# Antibody substitutions against a CARDB domain-containing protein

A phenylalanine on one of the strands of this CARDB domain-containing protein was the most distinctive residue of the site, with both chains of the starting antibody Fv gathered around its ring. The structures and binding verdicts described here all came from computation, not measurement.

Target sequence: MTVTGVQRAQTGGLHAVVVTIVNTGLDTASYAVQVDFTDTSGKAVDSAVVGVEGLPAGDKAQPIAFSRAPADQTLLPVVVKAVRF

Starting design: VH: QVQLKQSGPGLVQPGGSLSITCTVSGFSLAVLVVHWVRQSPGKGLEWLGVIEGDGTINYNTPFTSRLSINKDNSKSQVFFKMNSLQSNDTAIYYCARGGFQPIYGMNYWGQGTLVTVSA VL: DIQMTQSPVILSVSPGERVSFSCRASQSVYILLHWYQQRTNGSPRLLIKYASTLHSGIPSRFSGSGSGTDFTLSINSVESEDIADYYCQQSFSTTLTFGAGTKLELK

Predicted starting complex, target first:
Amino acid sequence: MTVTGVQRAQTGGLHAVVVTIVNTGLDTASYAVQVDFTDTSGKAVDSAVVGVEGLPAGDKAQPIAFSRAPADQTLLPVVVKAVRF
Amino acid sequence: QVQLKQSGPGLVQPGGSLSITCTVSGFSLAVLVVHWVRQSPGKGLEWLGVIEGDGTINYNTPFTSRLSINKDNSKSQVFFKMNSLQSNDTAIYYCARGGFQPIYGMNYWGQGTLVTVSA
Amino acid sequence: DIQMTQSPVILSVSPGERVSFSCRASQSVYILLHWYQQRTNGSPRLLIKYASTLHSGIPSRFSGSGSGTDFTLSINSVESEDIADYYCQQSFSTTLTFGAGTKLELK
């Protein structure tokens, strides 16, 4: 399993990132990814979990992780955990 | 295939209790959230609460004193219990699967359970 | 709680016409707004998630737009199977709320 990027999506000001999940394995698998939204000091302000169920081998999914944190606060998304199951 | 199958309809006397079992297949209750929603002619669709993969529960505020949501992950079952029903609790009750958290919409719904409170 | 107001209550259109459904939130829900279709005797069906993302398996004649407080669901060419009730639902609040719905009828 590879988590290859976290990208901010345009959302009218809502904090969000696109999580790219690629199933590089041979079997259909499910994935869960935790993203922390961190302030400039590196402290997590909010967290989100996103994923995909039953992703066929070789396919990719691009779920969006959202945060309800104040839109005017600068936050940096960090992938902190990824699980394949 | 993802399925949510609900236990059968209820006829409840005023002041009585309602229990519905939602049996799921095609996904893990330890991972994905399950919502409960009811639909009545007077109030339309009304969210009642959610149980999350880790067992965290949130109830819609008016129902906190009389609603209990529980689950058994190993049996793939979610249990809905509501007490002190009155005539305005007559509705179709649904369980619905969400995402990994409650914010991602309700993408699979059970068939609904008609509950009638005799007036 | 965030109130969701849908208008109009009923839309009557001819087959092949474009139709739009309005949903307004009492405070910003950003893009955490979802649209559902419910046919007679059926369960709700997710159409649009995150204001504008088409759910898997939903025909491309459906689209959604908007952010903040004002949202629109559109069908660019209504078909007879689109006769249904349509609901918006916000998930920005920890208490989830639905609009009262708009009924689509064909003339």
């Amino acid at each position: 399993m590879t988590v290859t990027g976290v990208q901010r999506a345009q959302t009218g000001g809502l904090h969000a990132v696109v999580v790219t999940i690629v199933n590089t394995g041979l079997d259909t698998a499910s994935y869960a990814v935790q993203v922390d939204f961190t302030d400039t000091s590196g402290k997590a302000v909010d967290s989100a979990v996103v994923g995909v169920e039953g992703l066929p081998a070789g396919d990719k999914a691009q779920p969006i992780a959202f945060s309800r944190a104040p839109a005017d606060q600068t936050l940096l998304p960090v992938v902190v955990k990824a699980v394949r199951f | 295939q993802v399925q949510l199958k609900q236990s059968g309809p209820g006829l409840v006397q005023p002041g009585g209790s309602l229990s519905i079992t939602c049996t799921v297949s095609g996904f893990s209750l330890a991972v994905l959230v399950v919502h409960w929603v009811r639909q009545s002619p007077g109030k339309g669709l009304e969210w009642l609460g959610v149980i999350e993969g880790d067992g965290t529960i949130n109830y819609n505020t008016p129902f906190t004193s009389r609603l209990s949501i529980n689950k058994d992950n190993s049996k793939s079952q979610v249990f809905f219990k509501m007490n002190s029903l009155q005539s305005n609790d007559t509705a179709i009750y649904y369980c619905a699967r969400g995402g990994f958290q409650p914010i991602y919409g309700m993408n699979y719904w059970g068939q609904g359970t008609l509950v009638t409170v005799s007036a | 709680d965030i109130q969701m107001t849908q208008s109009p209550v009923i839309l009557s259109v001819s087959p092949g016409e474009r139709v739009s459904f309005s949903c307004r939130a009492s405070q910003s829900v950003y893009i955490l707004l979802h649209w559902y279709q419910q046919r007679t005797n059926g369960s709700p069906r997710l159409l649009i998630k995150y204001a504008s993302t088409l759910h898997s398996g939903i025909p491309s004649r459906f689209s959604g737009s908007g952010s903040g407080t004002d949202f629109t669901l559109s069908i660019n060419s209504v078909e007879s199977e689109d006769i249904a009730d349509y609901y918006c639902q916000q998930s920005f609040s920890t208490t989830l709320t639905f609009g009262a719905g708009t009924k689509l009828e064909l003339k």

Residues are numbered sequentially along each chain, not by an antibody scheme. That phenylalanine was target F66, with target R68 in a loop nearby. Each round modified the running best, initially the starting design, and was compared with it.

## Round 1: light-chain I31F

Light-chain I31, in CDR-L1, packed against target T11 and F66. Phenylalanine here was predicted to destabilize the complex and was dropped. No reliable pose emerged, but the ring may have been too bulky for the space between those residues.

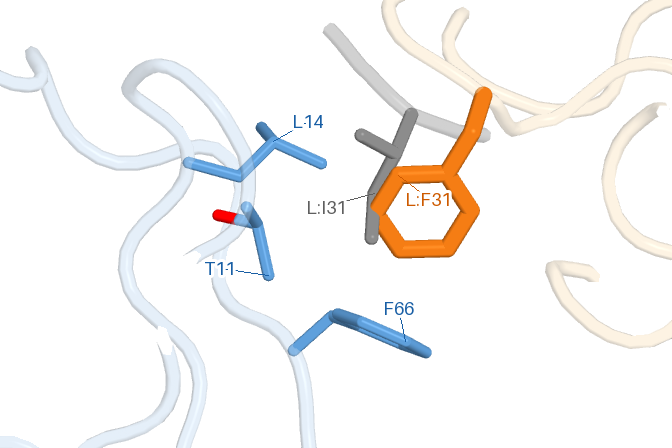
Light-chain I31F beside target T11, L14 and F66, with the old side chain gray, the new one orange and target residues blue. Each close-up shows one of several predicted models, with close polar atoms joined by dashes; only those that persist from model to model count as bonds in the text.

## Round 2: light-chain Y30N

Light-chain Y30, also in CDR-L1, lay against target loop residues G13, L14 and A71. With asparagine, the prediction was strong destabilization, and tyrosine stayed. The model could not place the antibody confidently. A small amide probably could not replace the broad face of a ring.

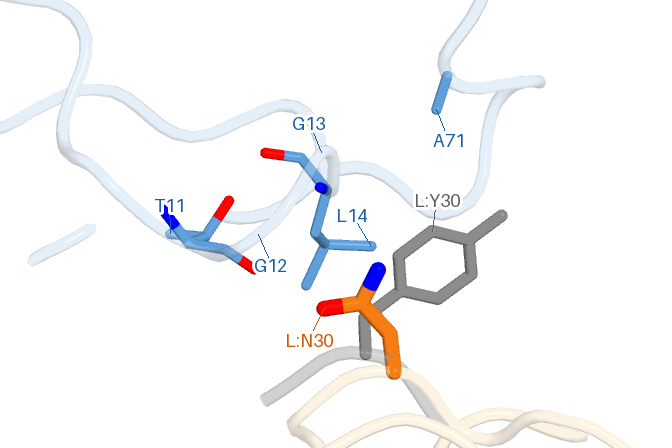
Light-chain Y30N with target T11, G12, G13, L14 and A71.

## Round 3: heavy-chain I103F + Y104R + light-chain I31T

All three original residues touched target F66, while heavy-chain Y104 in CDR-H3 also reached target V50 and light-chain I31 reached target T11. The combination was predicted to destabilize the complex greatly and was discarded. Its pose was uncertain. Adding charge and polarity around F66 plausibly disrupted nonpolar packing, though no single substitution could be blamed.

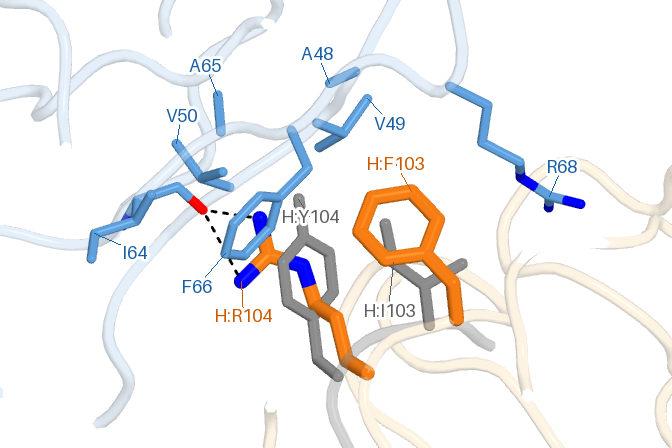
Heavy-chain I103F + Y104R near target V50, I64, F66 and R68.

## Round 4: heavy-chain F27Y

Heavy-chain F27, in CDR-H1, only grazed target E53. Tyrosine left predicted stability essentially unchanged and was not adopted. The new ring packed on E53, while light-chain Y30 lost touch with target G13 and A71, so gain and loss may have cancelled.

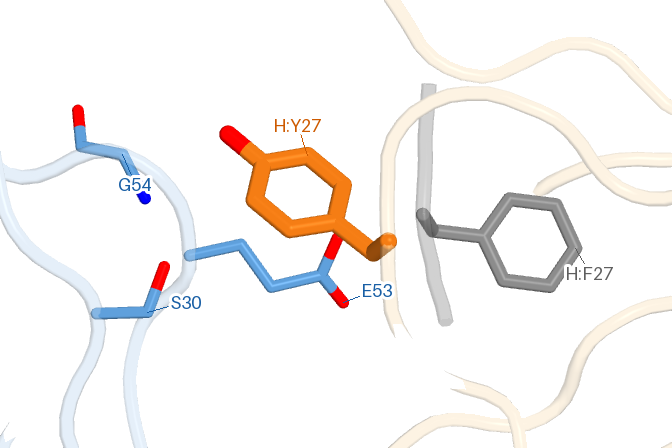
Heavy-chain F27Y with target S30, E53 and G54.

## Round 5: heavy-chain Q101F + I103E + light-chain S91Y

Heavy-chain Q101, in CDR-H3, packed on target A48 and V49 and hydrogen-bonded to the V49 backbone. Heavy-chain I103 touched target F66, and the backbone of light-chain S91, in CDR-L3, bonded to target R68. Severe destabilization was predicted, and the set was rejected. No dependable pose resulted. Charge beside F66 or crowding by either new ring could have been responsible.

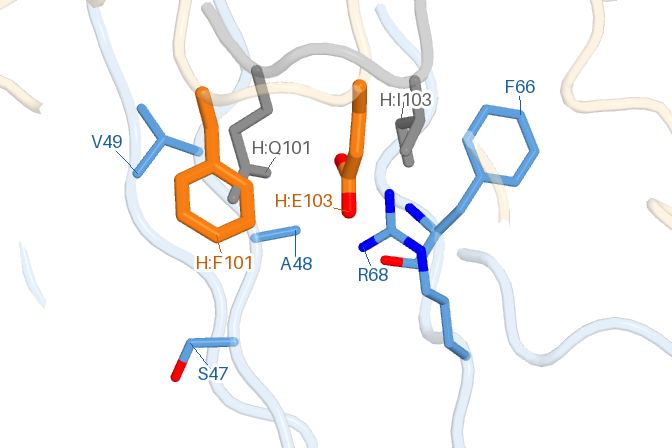
Heavy-chain Q101F + I103E near target A48, V49, F66 and R68.

## Round 6: heavy-chain F100W + light-chain Y30N + Y50V

Heavy-chain F100, in CDR-H3, covered target strand residues A32, V49, V50 and G51. Light-chain Y30 met target G13, L14 and A71, and light-chain Y50, in CDR-L2, met target F66. These substitutions were predicted to destabilize the complex sharply and were abandoned. The pose was unresolved, and since Y30N had been very costly alone, little could be learned about the other two.

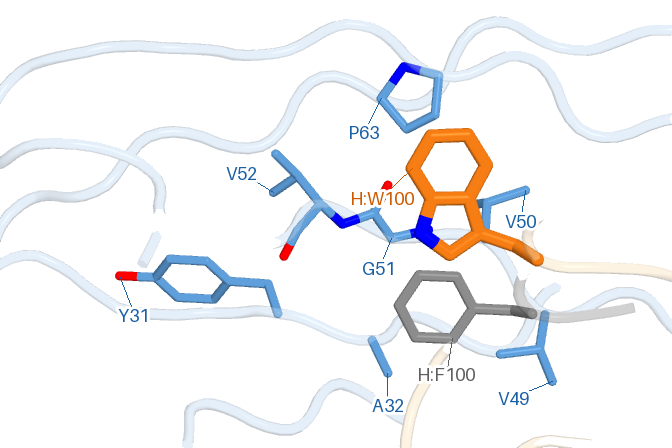
Heavy-chain F100W with target A32, V49, V50 and G51.

## Round 7: light-chain Y30L

Leucine replaced the tyrosine lying on target G13, L14 and A71. A large predicted destabilization followed, leaving the running best unchanged. Again there was no trustworthy pose. Hydrophobicity alone seemed insufficient, perhaps because a flat ring fits against glycine backbone better than a branched chain does.

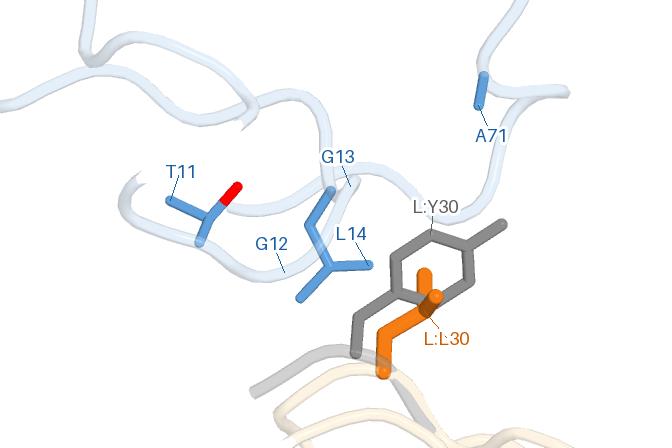
Light-chain Y30L with target G13, L14 and A71.

## Round 8: heavy-chain R97L + Q101F + I103S

In CDR-H3, R97 formed a salt bridge with target E53, Q101 contacted target A48 and V49, and I103 contacted target F66. The trio was predicted to destabilize the complex substantially and went no further. No pose was convincing. Leucine cannot form the salt bridge and serine offers little packing surface, but their effects were not separated from that of Q101F.

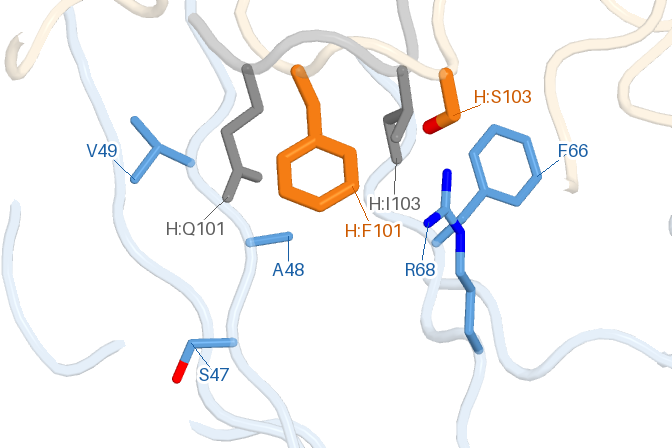
Heavy-chain Q101F + I103S near target A48, V49, F66 and R68.

## Round 9: heavy-chain Q101D

Heavy-chain Q101 rested on target A48 and V49, with a hydrogen bond to the latter's backbone. Aspartate was predicted to stabilize the complex, and this design became the running best. D101 merely brushed V49 and lacked the hydrogen bond, so its contacts did not explain the gain. It may have favored a better-fitting CDR-H3 conformation.

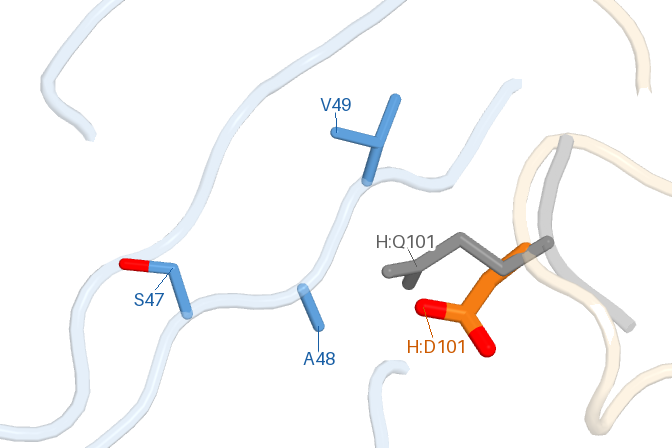
Heavy-chain Q101D with target S47, A48 and V49.

## Round 10: heavy-chain D101T

Threonine replaced the aspartate that lightly touched target V49. The predicted effect was strongly destabilizing, so aspartate was retained. The antibody had no confident placement. Shortness alone apparently did not account for aspartate's advantage, which may have depended on its charge or its backbone preferences.

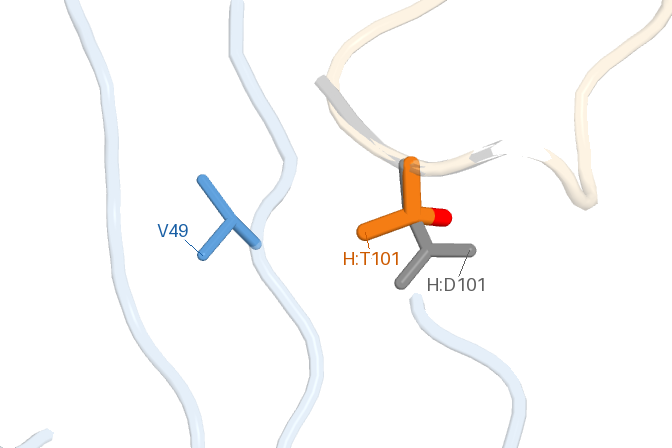
Heavy-chain D101T beside target V49.

## Round 11: light-chain H55Q

Light-chain H55, in CDR-L2, had no consistent contact with the target. Glutamine was predicted to destabilize the complex and was not kept. It made no steady contact either, leaving the result unexplained by the interface.

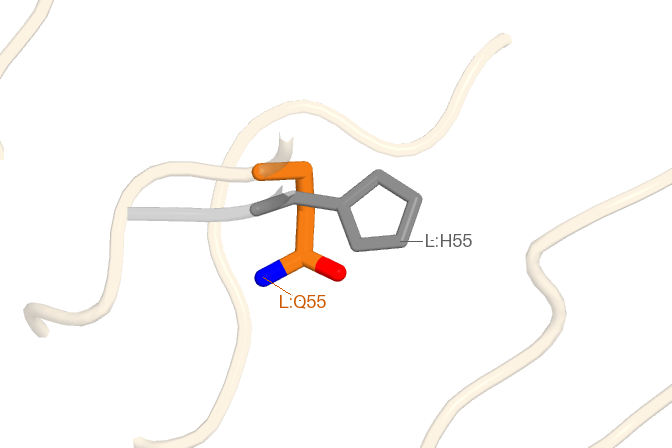
Light-chain H55Q, with no target residue near enough to draw.

## Round 12: heavy-chain D101L + light-chain I31H + S91Y

Heavy-chain D101 skimmed target V49, light-chain I31 packed on target T11 and F66, and the light-chain S91 backbone bonded to target R68. Together, the substitutions were predicted to destabilize the complex heavily and were set aside. No reliable pose was found. Losing the aspartate or placing a ring at light-chain 31 fitted earlier losses, but neither was isolated here.

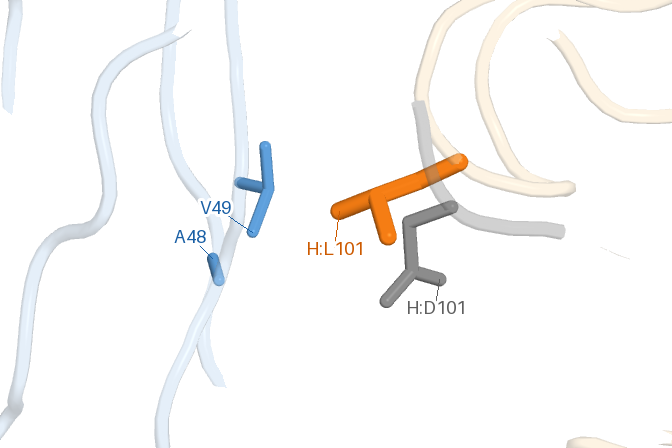
Heavy-chain D101L with target A48 and V49.

## Round 13: heavy-chain F27M + light-chain Y30K + S93L

Heavy-chain F27 and light-chain S93 made glancing contact with target E53 and R68, respectively, while light-chain Y30 now packed on target G13 and L14. Predictions pointed to destabilization, and the running best stood.

Heavy-chain M27 packed on target E53 and F85. On the light chain, K30 kept only target L14, L93 still barely reached target R68, and L32 gained packing on R68 while S91 lost its bond to it. The lost bond and reduced loop coverage may have outweighed the new packing.

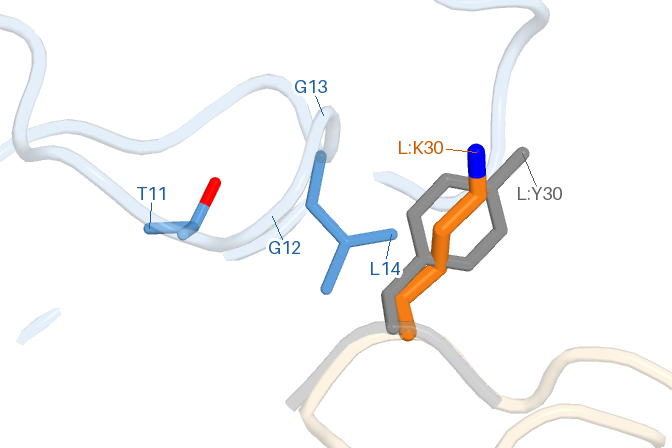
Light-chain Y30K with target T11, G12, G13 and L14.

## Round 14: heavy-chain V31Y + I57T + light-chain F92Y

Heavy-chain V31, in CDR-H1, packed on target F85, and heavy-chain I57, in CDR-H2, had no steady target contact. Light-chain F92, in CDR-L3, packed on target R68 and bonded to it through its own backbone. This set was predicted to stabilize the complex, and all three substitutions entered the running best.

Heavy-chain Y31 covered target V83 and F85, heavy-chain F100 also reached F85, and heavy-chain T57 still made no steady contact. Light-chain Y92 kept the earlier interactions and added a hydrogen bond to the R68 backbone. Broader packing and the extra bond were both plausible contributors, but no substitution was tested alone.

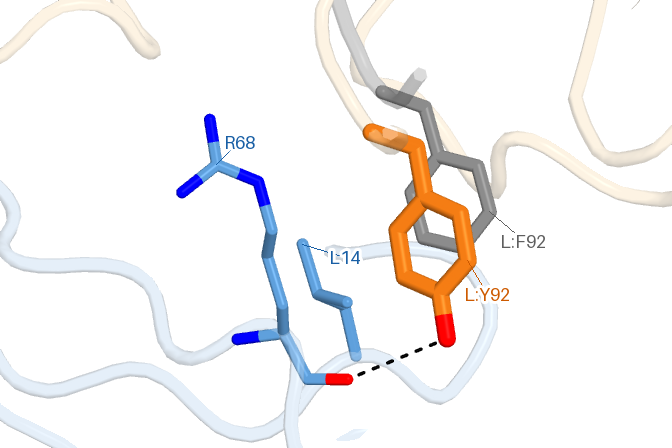
Light-chain F92Y with target L14 and R68.

## Round 15: heavy-chain F27I

Heavy-chain F27 still had only marginal contact with target E53. Isoleucine was predicted to destabilize the complex severely and was rejected. It packed on target E53 and F85, and heavy-chain S28 also reached F85, but light-chain Y92 lost its bond to the target R68 backbone. Since tyrosine had been tolerated and the methionine-containing design had lost ground, a ring here may have supported CDR-H1 and thereby the antibody's orientation.

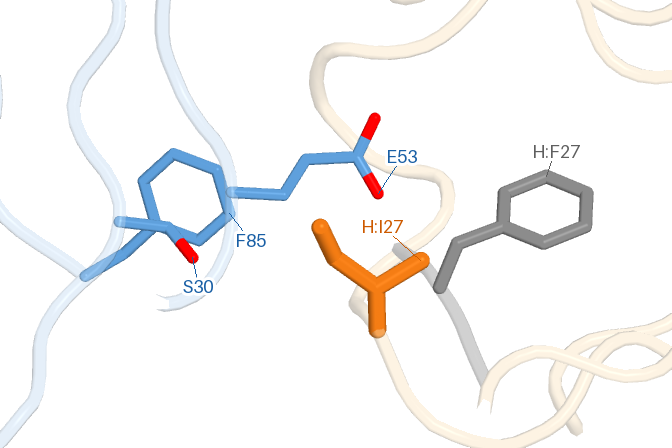
Heavy-chain F27I with target S30, E53 and F85.

## Round 16: heavy-chain F100Y

Heavy-chain F100 by now touched target A32, V49 through E53, and F85. The prediction for tyrosine was a destabilized complex, so phenylalanine remained. Y100 bonded to the backbone of target Y31 but lost target V52, E53 and F85, and light-chain Y92 lost its bond to the target R68 backbone. Satisfying the hydroxyl may have pulled the ring from its better packing position.

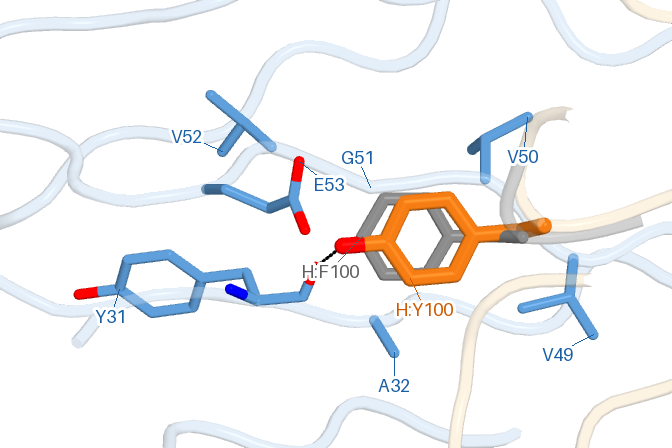
Heavy-chain F100Y with target Y31, A32 and V49 through E53.

## The final design and what the target wanted

The best design came from round 14 and carried heavy-chain V31Y + I57T + Q101D + light-chain F92Y. Its complex was predicted to be far more stable than the starting one, with moderate confidence in the modelled interface.

Final design: VH: QVQLKQSGPGLVQPGGSLSITCTVSGFSLAYLVVHWVRQSPGKGLEWLGVIEGDGTTNYNTPFTSRLSINKDNSKSQVFFKMNSLQSNDTAIYYCARGGFDPIYGMNYWGQGTLVTVSA VL: DIQMTQSPVILSVSPGERVSFSCRASQSVYILLHWYQQRTNGSPRLLIKYASTLHSGIPSRFSGSGSGTDFTLSINSVESEDIADYYCQQSYSTTLTFGAGTKLELK

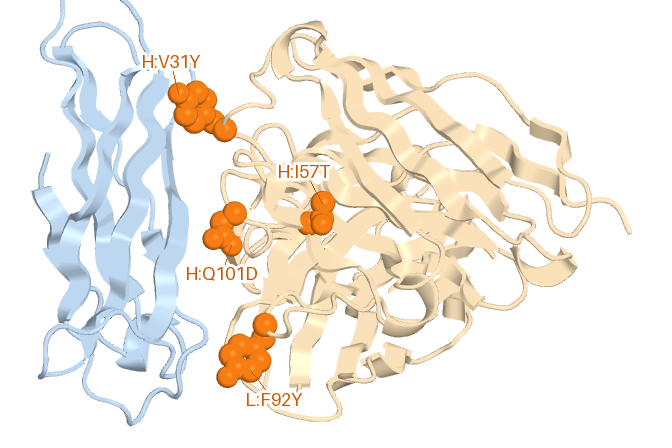
The whole final complex, with the target pale blue, the binder pale orange and side chains differing from the start as orange spheres.

The predictions favored nonpolar and aromatic packing around target F66, supplied by light-chain I31, L32 and Y50 and heavy-chain Y104, which also bonded to the target I64 and F66 backbone. They favored phenylalanine at heavy-chain 100 across the target strands, tyrosine at light-chain 30 against target G13 and L14, and aspartate at heavy-chain 101 despite its slight contact.

In the favored model, heavy-chain R97 paired with target E53, and light-chain S91 and Y92 hydrogen-bonded to target R68, on which heavy-chain I103 now packed. Heavy-chain Y31 covered target V83 and F85. The tyrosines at heavy-chain 31 and light-chain 92 were supported only as part of a combination.

The predictions argued against removing the rings at light-chain 30 and heavy-chain 27, enlarging light-chain I31, adding a hydroxyl to heavy-chain F100, or replacing light-chain H55 with glutamine. Extra local contacts did not pay in any design that also lost a hydrogen bond to target R68.